# Mutations in an antibody Fv against a DUF4404 family protein

The target was a DUF4404 family protein from Chloroflexota.

Target sequence: MDDKHLDSLLEKVHAELQSVDRVDDEERKLLLDLEQDIQDLLDRAGKTPSILERMQRAVERFEVKYPTLTKLLSEVSAVLSNAGI

Starting Fv, numbered sequentially along each chain: VH: QVQLQESGPGLVKPSETLSLTCTVSGGGGLLTYDSWIRQPPGKGLEWIGYIDYSGKTYYNPSLKSRVTISVDTAKNQFSLNLNSVTAADTAVYYCARQYSSLKGRVRVILGMGVWGQGTPVTVSS VL: DIVMTQSPLSLPVTPGEPASMSCRSSQSLRVNEDNNSLDWYLQKPGQSPQLLIYLASKRDSGVSDRFSGSGSGTNFTLKISRVEAEDVGVYYCMQNLNNRATFGPGTKVDIK

All structures and binding outcomes here were predicted, not measured.

1. Heavy-chain p.Gly29Ala and p.Leu31Lys changed CDR-H1, where Gly29 grazed target Gln18, Val20 and Asp21, and Leu31 lay against target His14, Leu17, Gln18 and Glu35. The variant was predicted to bind far more weakly than the starting design, which remained the current lead. No reliable pose emerged, possibly because a charge suited the packed leucine site poorly, though alanine may also have contributed.

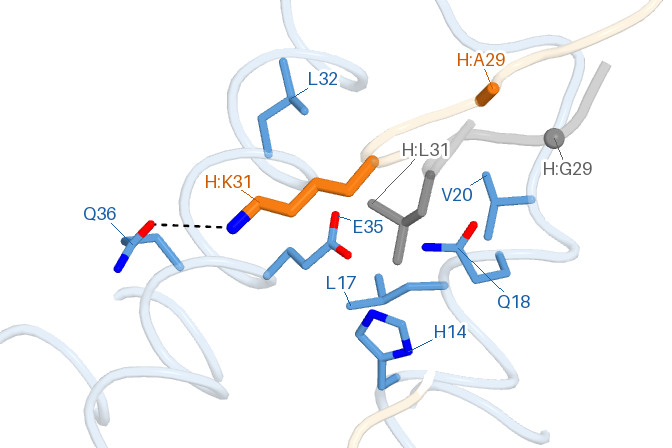
Heavy-chain p.Gly29Ala and p.Leu31Lys (old side chains gray, new orange) with target His14, Leu17, Gln18 and Glu35 (blue). Dashes in these pictures mark polar contacts in a single prediction; some don't hold up in repeat predictions, and the text doesn't count them.

2. Heavy-chain p.Leu30Tyr was paired with p.Tyr53Arg in CDR-H2. Leu30 occupied a patch formed by target Leu17, Arg28, Leu31 and Leu32, while Tyr53 touched target Glu35. Interaction was predicted to be disfavoured relative to the current lead. The complex could not be modelled confidently, leaving the cause unresolved.

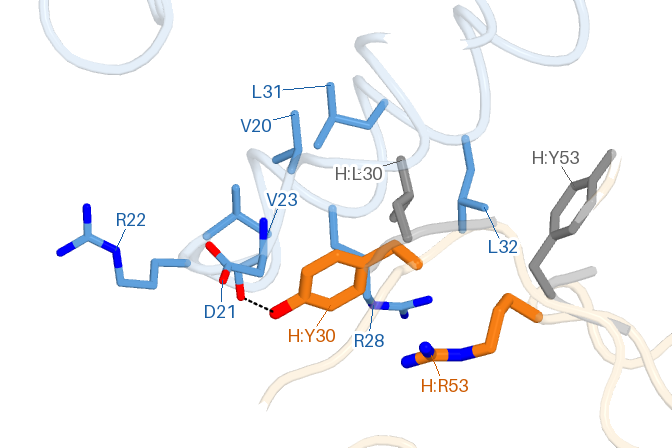
Heavy-chain p.Leu30Tyr and p.Tyr53Arg with target Val20, Arg28, Leu31 and Leu32.

3. Heavy-chain p.Ser54Arg replaced a CDR-H2 serine that had no lasting target contact. Predicted binding improved, and the variant became the current lead. Arginine made no stable contact either, so the gain was unexplained, although longer-range attraction to the acidic target was plausible.

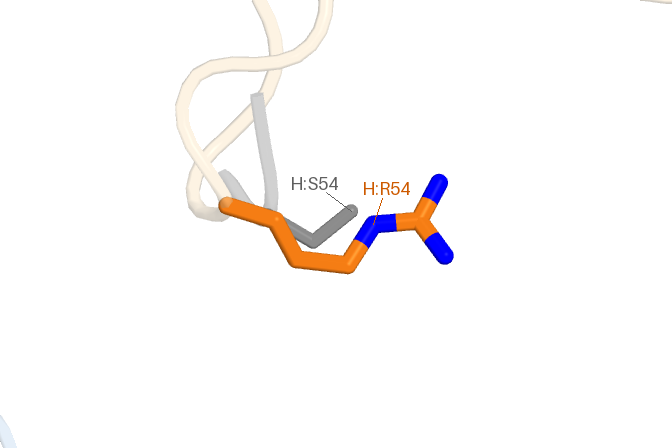
Heavy-chain p.Ser54Arg, with no target residue near enough to draw.

4. Heavy-chain p.Ser100Ala (CDR-H3) accompanied light-chain p.Asp60Tyr (CDR-L2). Ser100 hydrogen-bonded to target His14 and, through its backbone, target Gln18; Asp60 had no regular target partner. Binding was expected to be on par with the current lead, and neither mutation was kept. Alanine lost the His14 bond, perhaps offset by a new one between heavy-chain Tyr53 and target Glu35. The light-chain tyrosine gained no contact.

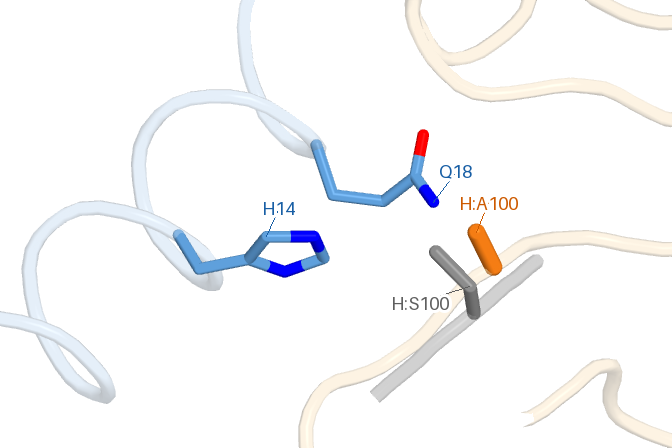
Heavy-chain p.Ser100Ala with target His14 and Gln18.

5. Heavy-chain p.Ser100Thr replaced the same partner of target His14 and Gln18. Modelled interaction was favoured, making this the current lead. Threonine kept the backbone bond and hydrogen-bonded to both residues through its side chain, a likely source of the gain. Heavy-chain Tyr53 also bonded to target Glu35, while heavy-chain Leu30 lost its backbone bond to target Val20.

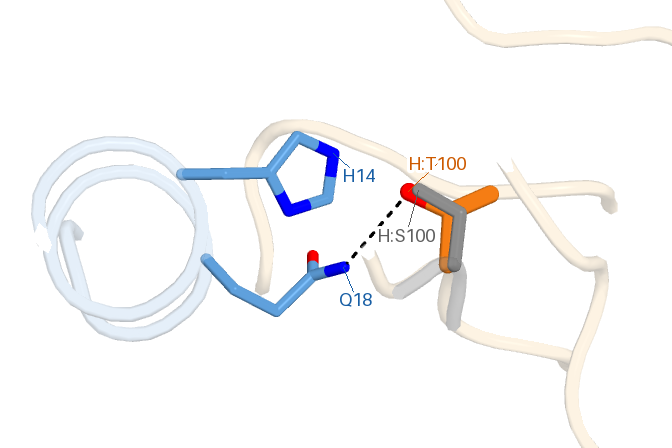
Heavy-chain p.Ser100Thr with target His14 and Gln18.

6. Heavy-chain p.Tyr99Asp replaced a CDR-H3 ring resting on target Gln18. Predicted binding was essentially unchanged, and tyrosine was retained. Aspartate touched the same residue, suggesting that this contact did not need an aromatic ring.

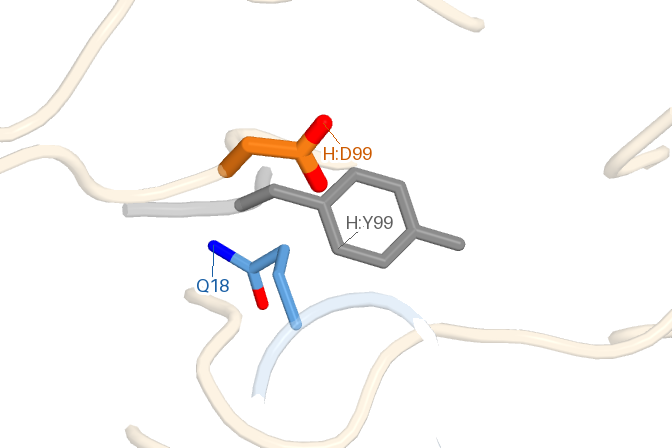
Heavy-chain p.Tyr99Asp with target Gln18.

7. Heavy-chain p.Gly27Lys altered a CDR-H1 glycine that brushed target Asp21. The variant was predicted to bind more strongly than the current lead and replaced it. Lysine still only skimmed Asp21, but heavy-chain Leu30 gained a backbone-to-backbone hydrogen bond with target Gln18. A loop adjustment or loose charge attraction may have helped.

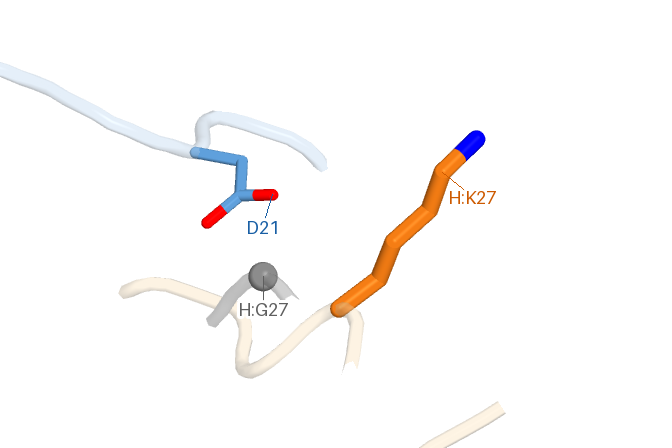
Heavy-chain p.Gly27Lys with target Asp21.

8. Heavy-chain p.Leu31Gln and p.Ser101Gln came together. Leu31 contacted target His14, Leu17, Gln18 and Glu35, whereas Ser101 in CDR-H3 scarcely reached target His14. Interaction was computed to be strongly disfavoured, and no dependable pose was found. Making the well-packed leucine polar seemed the likelier cause, but it was not tested alone.

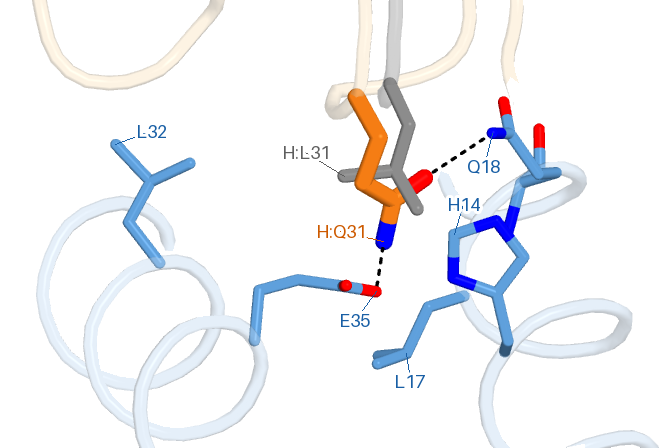
Heavy-chain p.Leu31Gln with target His14, Leu17, Gln18 and Glu35.

9. Heavy-chain p.Leu30Gln changed the residue seated among target Leu17, Arg28, Leu31 and Leu32. Predicted binding was impaired. Glutamine hydrogen-bonded to target Arg28 but lost the packing and the backbone bond to target Gln18. One polar contact apparently could not substitute for covering this largely hydrophobic patch.

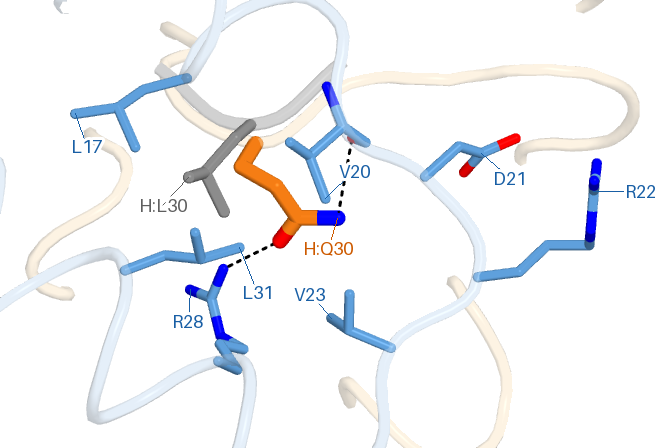
Heavy-chain p.Leu30Gln with target Leu17, Arg28 and Leu31.

10. Heavy-chain p.Leu30Phe, at the same patch, was combined with p.Leu102Ile in CDR-H3, where leucine met target Glu11, His14 and Leu42. Stronger binding was predicted, and both mutations entered the current lead. Phenylalanine kept the patch and added packing and another backbone hydrogen bond with target Gln18, while isoleucine preserved its predecessor's contacts. Heavy-chain Arg107 also settled against target Gln39. The larger ring may have filled the patch better, though neither mutation was isolated.

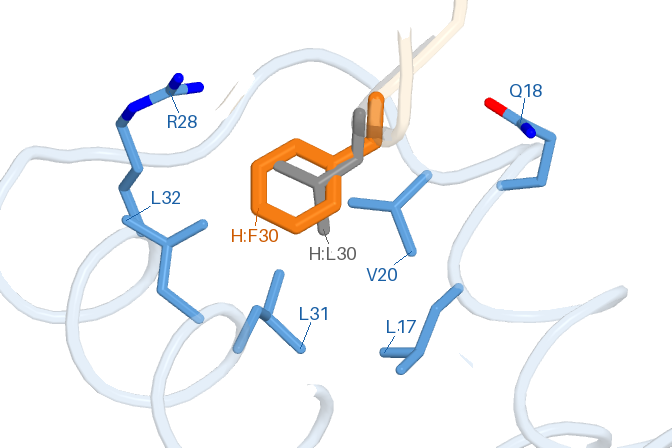
Heavy-chain p.Leu30Phe with target Leu17, Gln18, Arg28, Leu31 and Leu32.

11. Heavy-chain p.Leu31Gly was paired with p.Arg105Pro in CDR-H3. Leu31 lay on target His14, Leu17, Gln18 and Glu35; Arg105 formed a salt bridge with target Asp7 and touched target Leu42. Modelled interaction was heavily disfavoured, and the Fv could not be placed reliably. Loss of either side chain, or altered loop flexibility, could have been responsible.

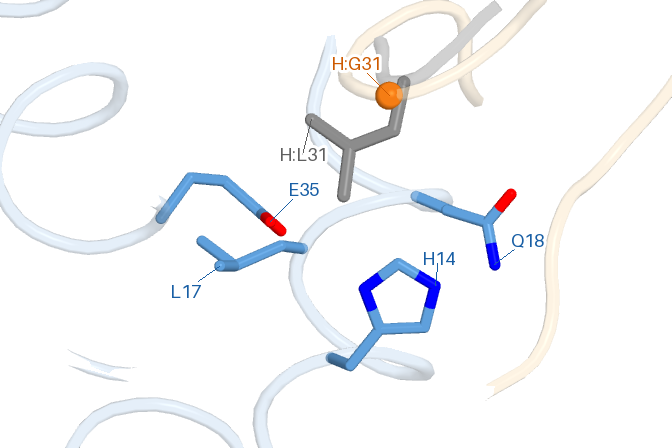
Heavy-chain p.Leu31Gly with target His14, Leu17, Gln18 and Glu35.

12. Heavy-chain p.Gly29Leu added a side chain where glycine lightly touched target Gln18 and Val20. Predicted binding was severely impaired. The leucine backbone bonded to target Arg28, and other contacts shifted: heavy-chain Phe30 lost its packing and backbone-to-backbone bond with target Gln18, and heavy-chain Leu31 left target His14. Glycine's small size or backbone freedom probably let its neighbours seat properly.

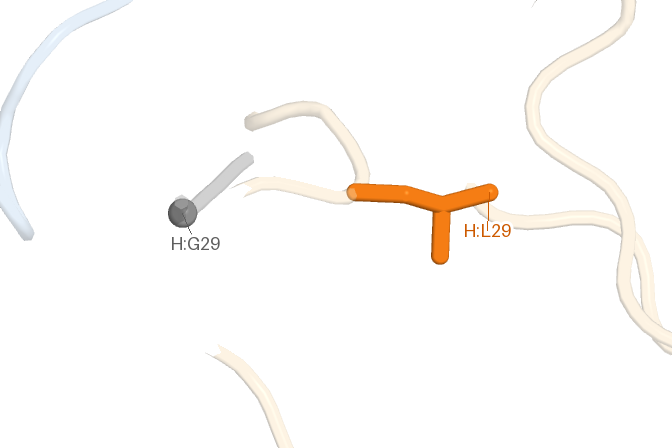
Heavy-chain p.Gly29Leu, with the old binder laid onto the new pose and no target residue near enough to draw.

13. Heavy-chain p.Arg105Glu reversed the charge of a residue that bridged to target Asp7, touched target Leu42 and sat near the like-charged target Arg44. The variant was expected to bind more weakly than the current lead. Glutamate lost the bridge and packing and put a negative charge beside Asp7, which suggested that complementing Asp7 mattered more than relieving repulsion from Arg44.

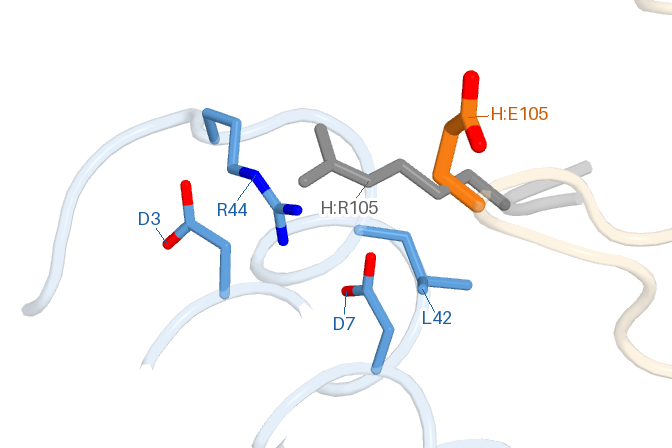
Heavy-chain p.Arg105Glu with target Asp3, Asp7, Leu42 and Arg44.

14. Heavy-chain p.Gly29Leu and p.Ile102Phe changed the glycine beside target Gln18 and Val20 and the isoleucine on target Glu11, His14 and Leu42. Interaction was predicted to be strongly disfavoured. Leucine met target Gln18 and Ser19, while phenylalanine exchanged target Glu11 for Ile38 and Gln39. Heavy-chain Phe30 and Leu31 again lost packing, so p.Gly29Leu may have been enough to explain the result.

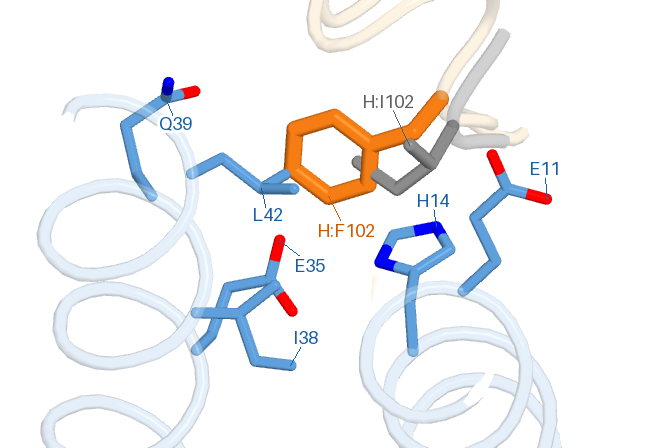
Heavy-chain p.Ile102Phe with target Glu11, His14, Ile38, Gln39 and Leu42.

15. Heavy-chain p.Ile102Ser and p.Gly104His both fell in CDR-H3. Ile102 spanned target Glu11, His14 and Leu42, and Gly104 had no consistent contact. Computed binding was greatly impaired. Serine reached only target His14, and heavy-chain Arg105 came off target Leu42. A new backbone bond from heavy-chain His104 to target Glu11 seemingly could not offset the lost packing, though replacing glycine may have had its own cost.

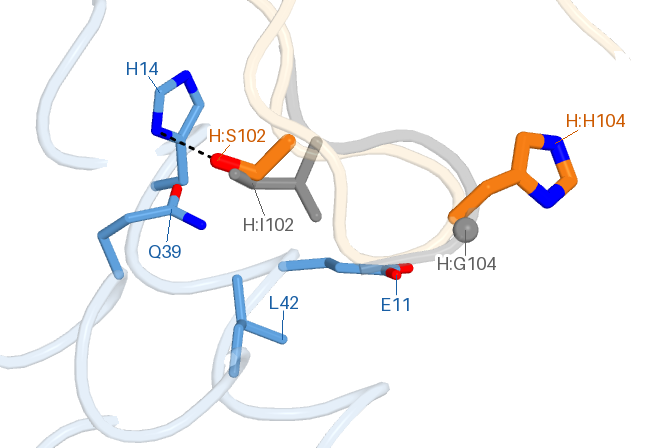
Heavy-chain p.Ile102Ser and p.Gly104His with target Glu11, His14, Gln39 and Leu42.

16. Heavy-chain p.Thr32Ser (CDR-H1) accompanied p.Lys56Arg (CDR-H2). Thr32 just reached target Gln18, and Lys56 had no stable target partner. The variant was predicted to bind more strongly and became the current lead. The backbones of heavy-chain Ser32 and Gly29 now bonded to target Gln18, heavy-chain Phe30 reached target Val20, and heavy-chain Arg54 bonded to the backbone of target Leu32. Heavy-chain Arg56 made no lasting contact. The smaller serine may have let CDR-H1 settle closer, but the mutations were not separated.

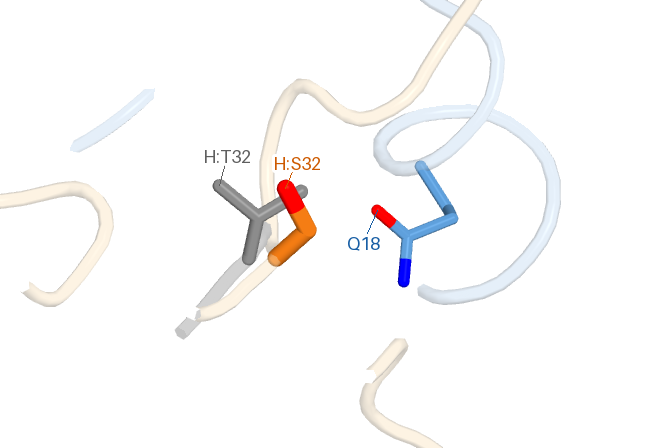
Heavy-chain p.Thr32Ser with target Gln18.

17. Heavy-chain p.Phe30Val was combined with p.Arg107His in CDR-H3. Phe30 covered target Gln18, Val20, Arg28, Leu31 and Leu32, and Arg107 leaned on target His14 and Gln39. Modelled interaction was disfavoured. Histidine kept arginine's contacts and added a hydrogen bond to target Glu35. Valine left the patch for target Asp21 and a backbone bond with target Val20, while heavy-chain Leu31 lost packing on target His14 and Gln18. Valine was plausibly too short, although histidine's share was unknown.

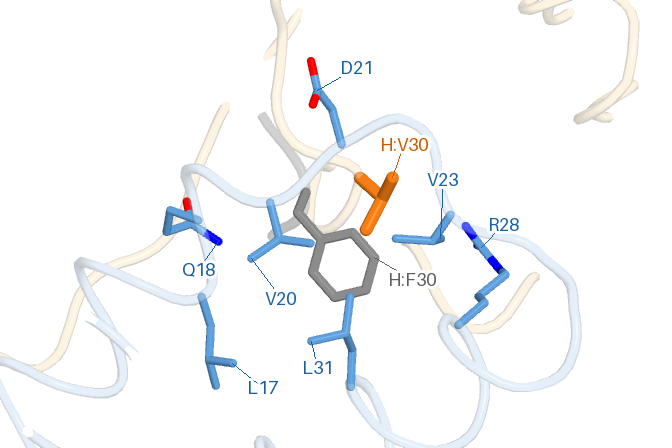
Heavy-chain p.Phe30Val with target Gln18, Val20, Asp21, Arg28 and Leu31.

18. Heavy-chain p.Ile102His and p.Arg107Tyr replaced the isoleucine on target Glu11, His14 and Leu42 and the arginine on target His14 and Gln39. Predicted binding was severely impaired. Tyrosine retained arginine's contacts, but histidine lost target Glu11. Heavy-chain Arg105 shifted its packing from target Asp7 to Arg44, and heavy-chain Leu31 lost its backbone bond to target Gln18. One or both rings may have displaced CDR-H3.

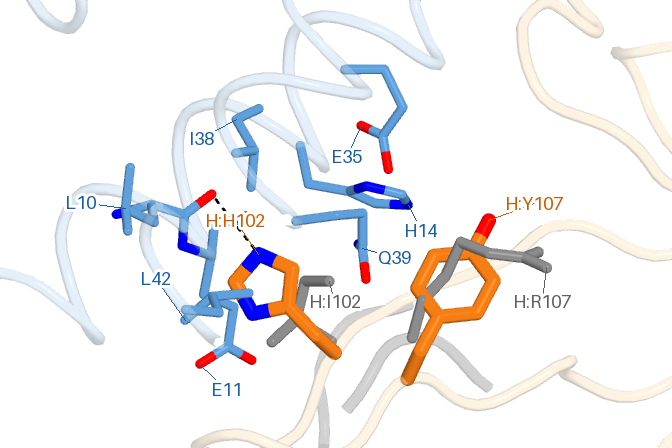
Heavy-chain p.Ile102His and p.Arg107Tyr with target Glu11, His14, Gln39 and Leu42.

The best design was variant 16, which had a confidently modelled interface and far better predicted binding than the start. It carried heavy-chain p.Gly27Lys, p.Leu30Phe, p.Thr32Ser, p.Ser54Arg, p.Lys56Arg, p.Ser100Thr and p.Leu102Ile.

Final Fv: VH: QVQLQESGPGLVKPSETLSLTCTVSGKGGFLSYDSWIRQPPGKGLEWIGYIDYRGRTYYNPSLKSRVTISVDTAKNQFSLNLNSVTAADTAVYYCARQYTSIKGRVRVILGMGVWGQGTPVTVSS VL: DIVMTQSPLSLPVTPGEPASMSCRSSQSLRVNEDNNSLDWYLQKPGQSPQLLIYLASKRDSGVSDRFSGSGSGTNFTLKISRVEAEDVGVYYCMQNLNNRATFGPGTKVDIK

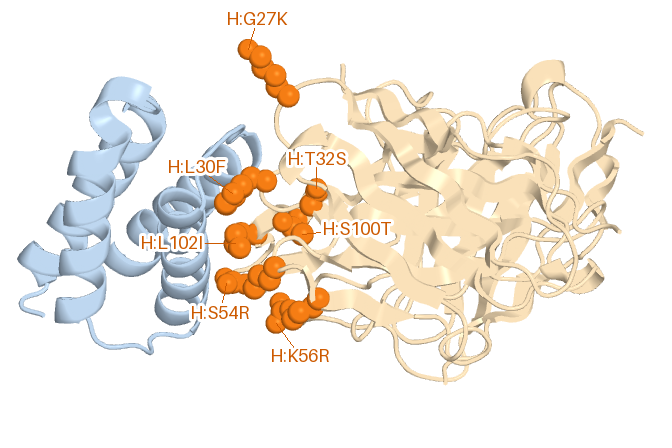
The final complex, with the target pale blue, the binder pale orange and side chains that differ from the start as orange spheres.

Against this mostly helical site, the predictions favoured hydrophobic heavy-chain anchors: a large nonpolar residue such as phenylalanine at 30 for the patch around target Leu31 and Leu32, leucine at 31 against target His14 and Leu17, and isoleucine or leucine at 102 between target Glu11, His14 and Leu42. They also favoured glycine at heavy-chain 29, within a CDR-H1 backbone bonded to target Gln18, and threonine at heavy-chain 100 for hydrogen bonds to target His14 and Gln18. Arginine suited heavy-chain 105 and 54, which in the final model formed salt bridges with target Asp7 and Glu35, respectively.

The heavy-chain changes most clearly disfavoured in the predictions were bulk at 29, polar glutamine at 30 and negative charge at 105. Replacing leucine at 31, putting valine or tyrosine at 30, and putting serine or a ring at 102 also looked worth avoiding, though that evidence came only from paired mutations.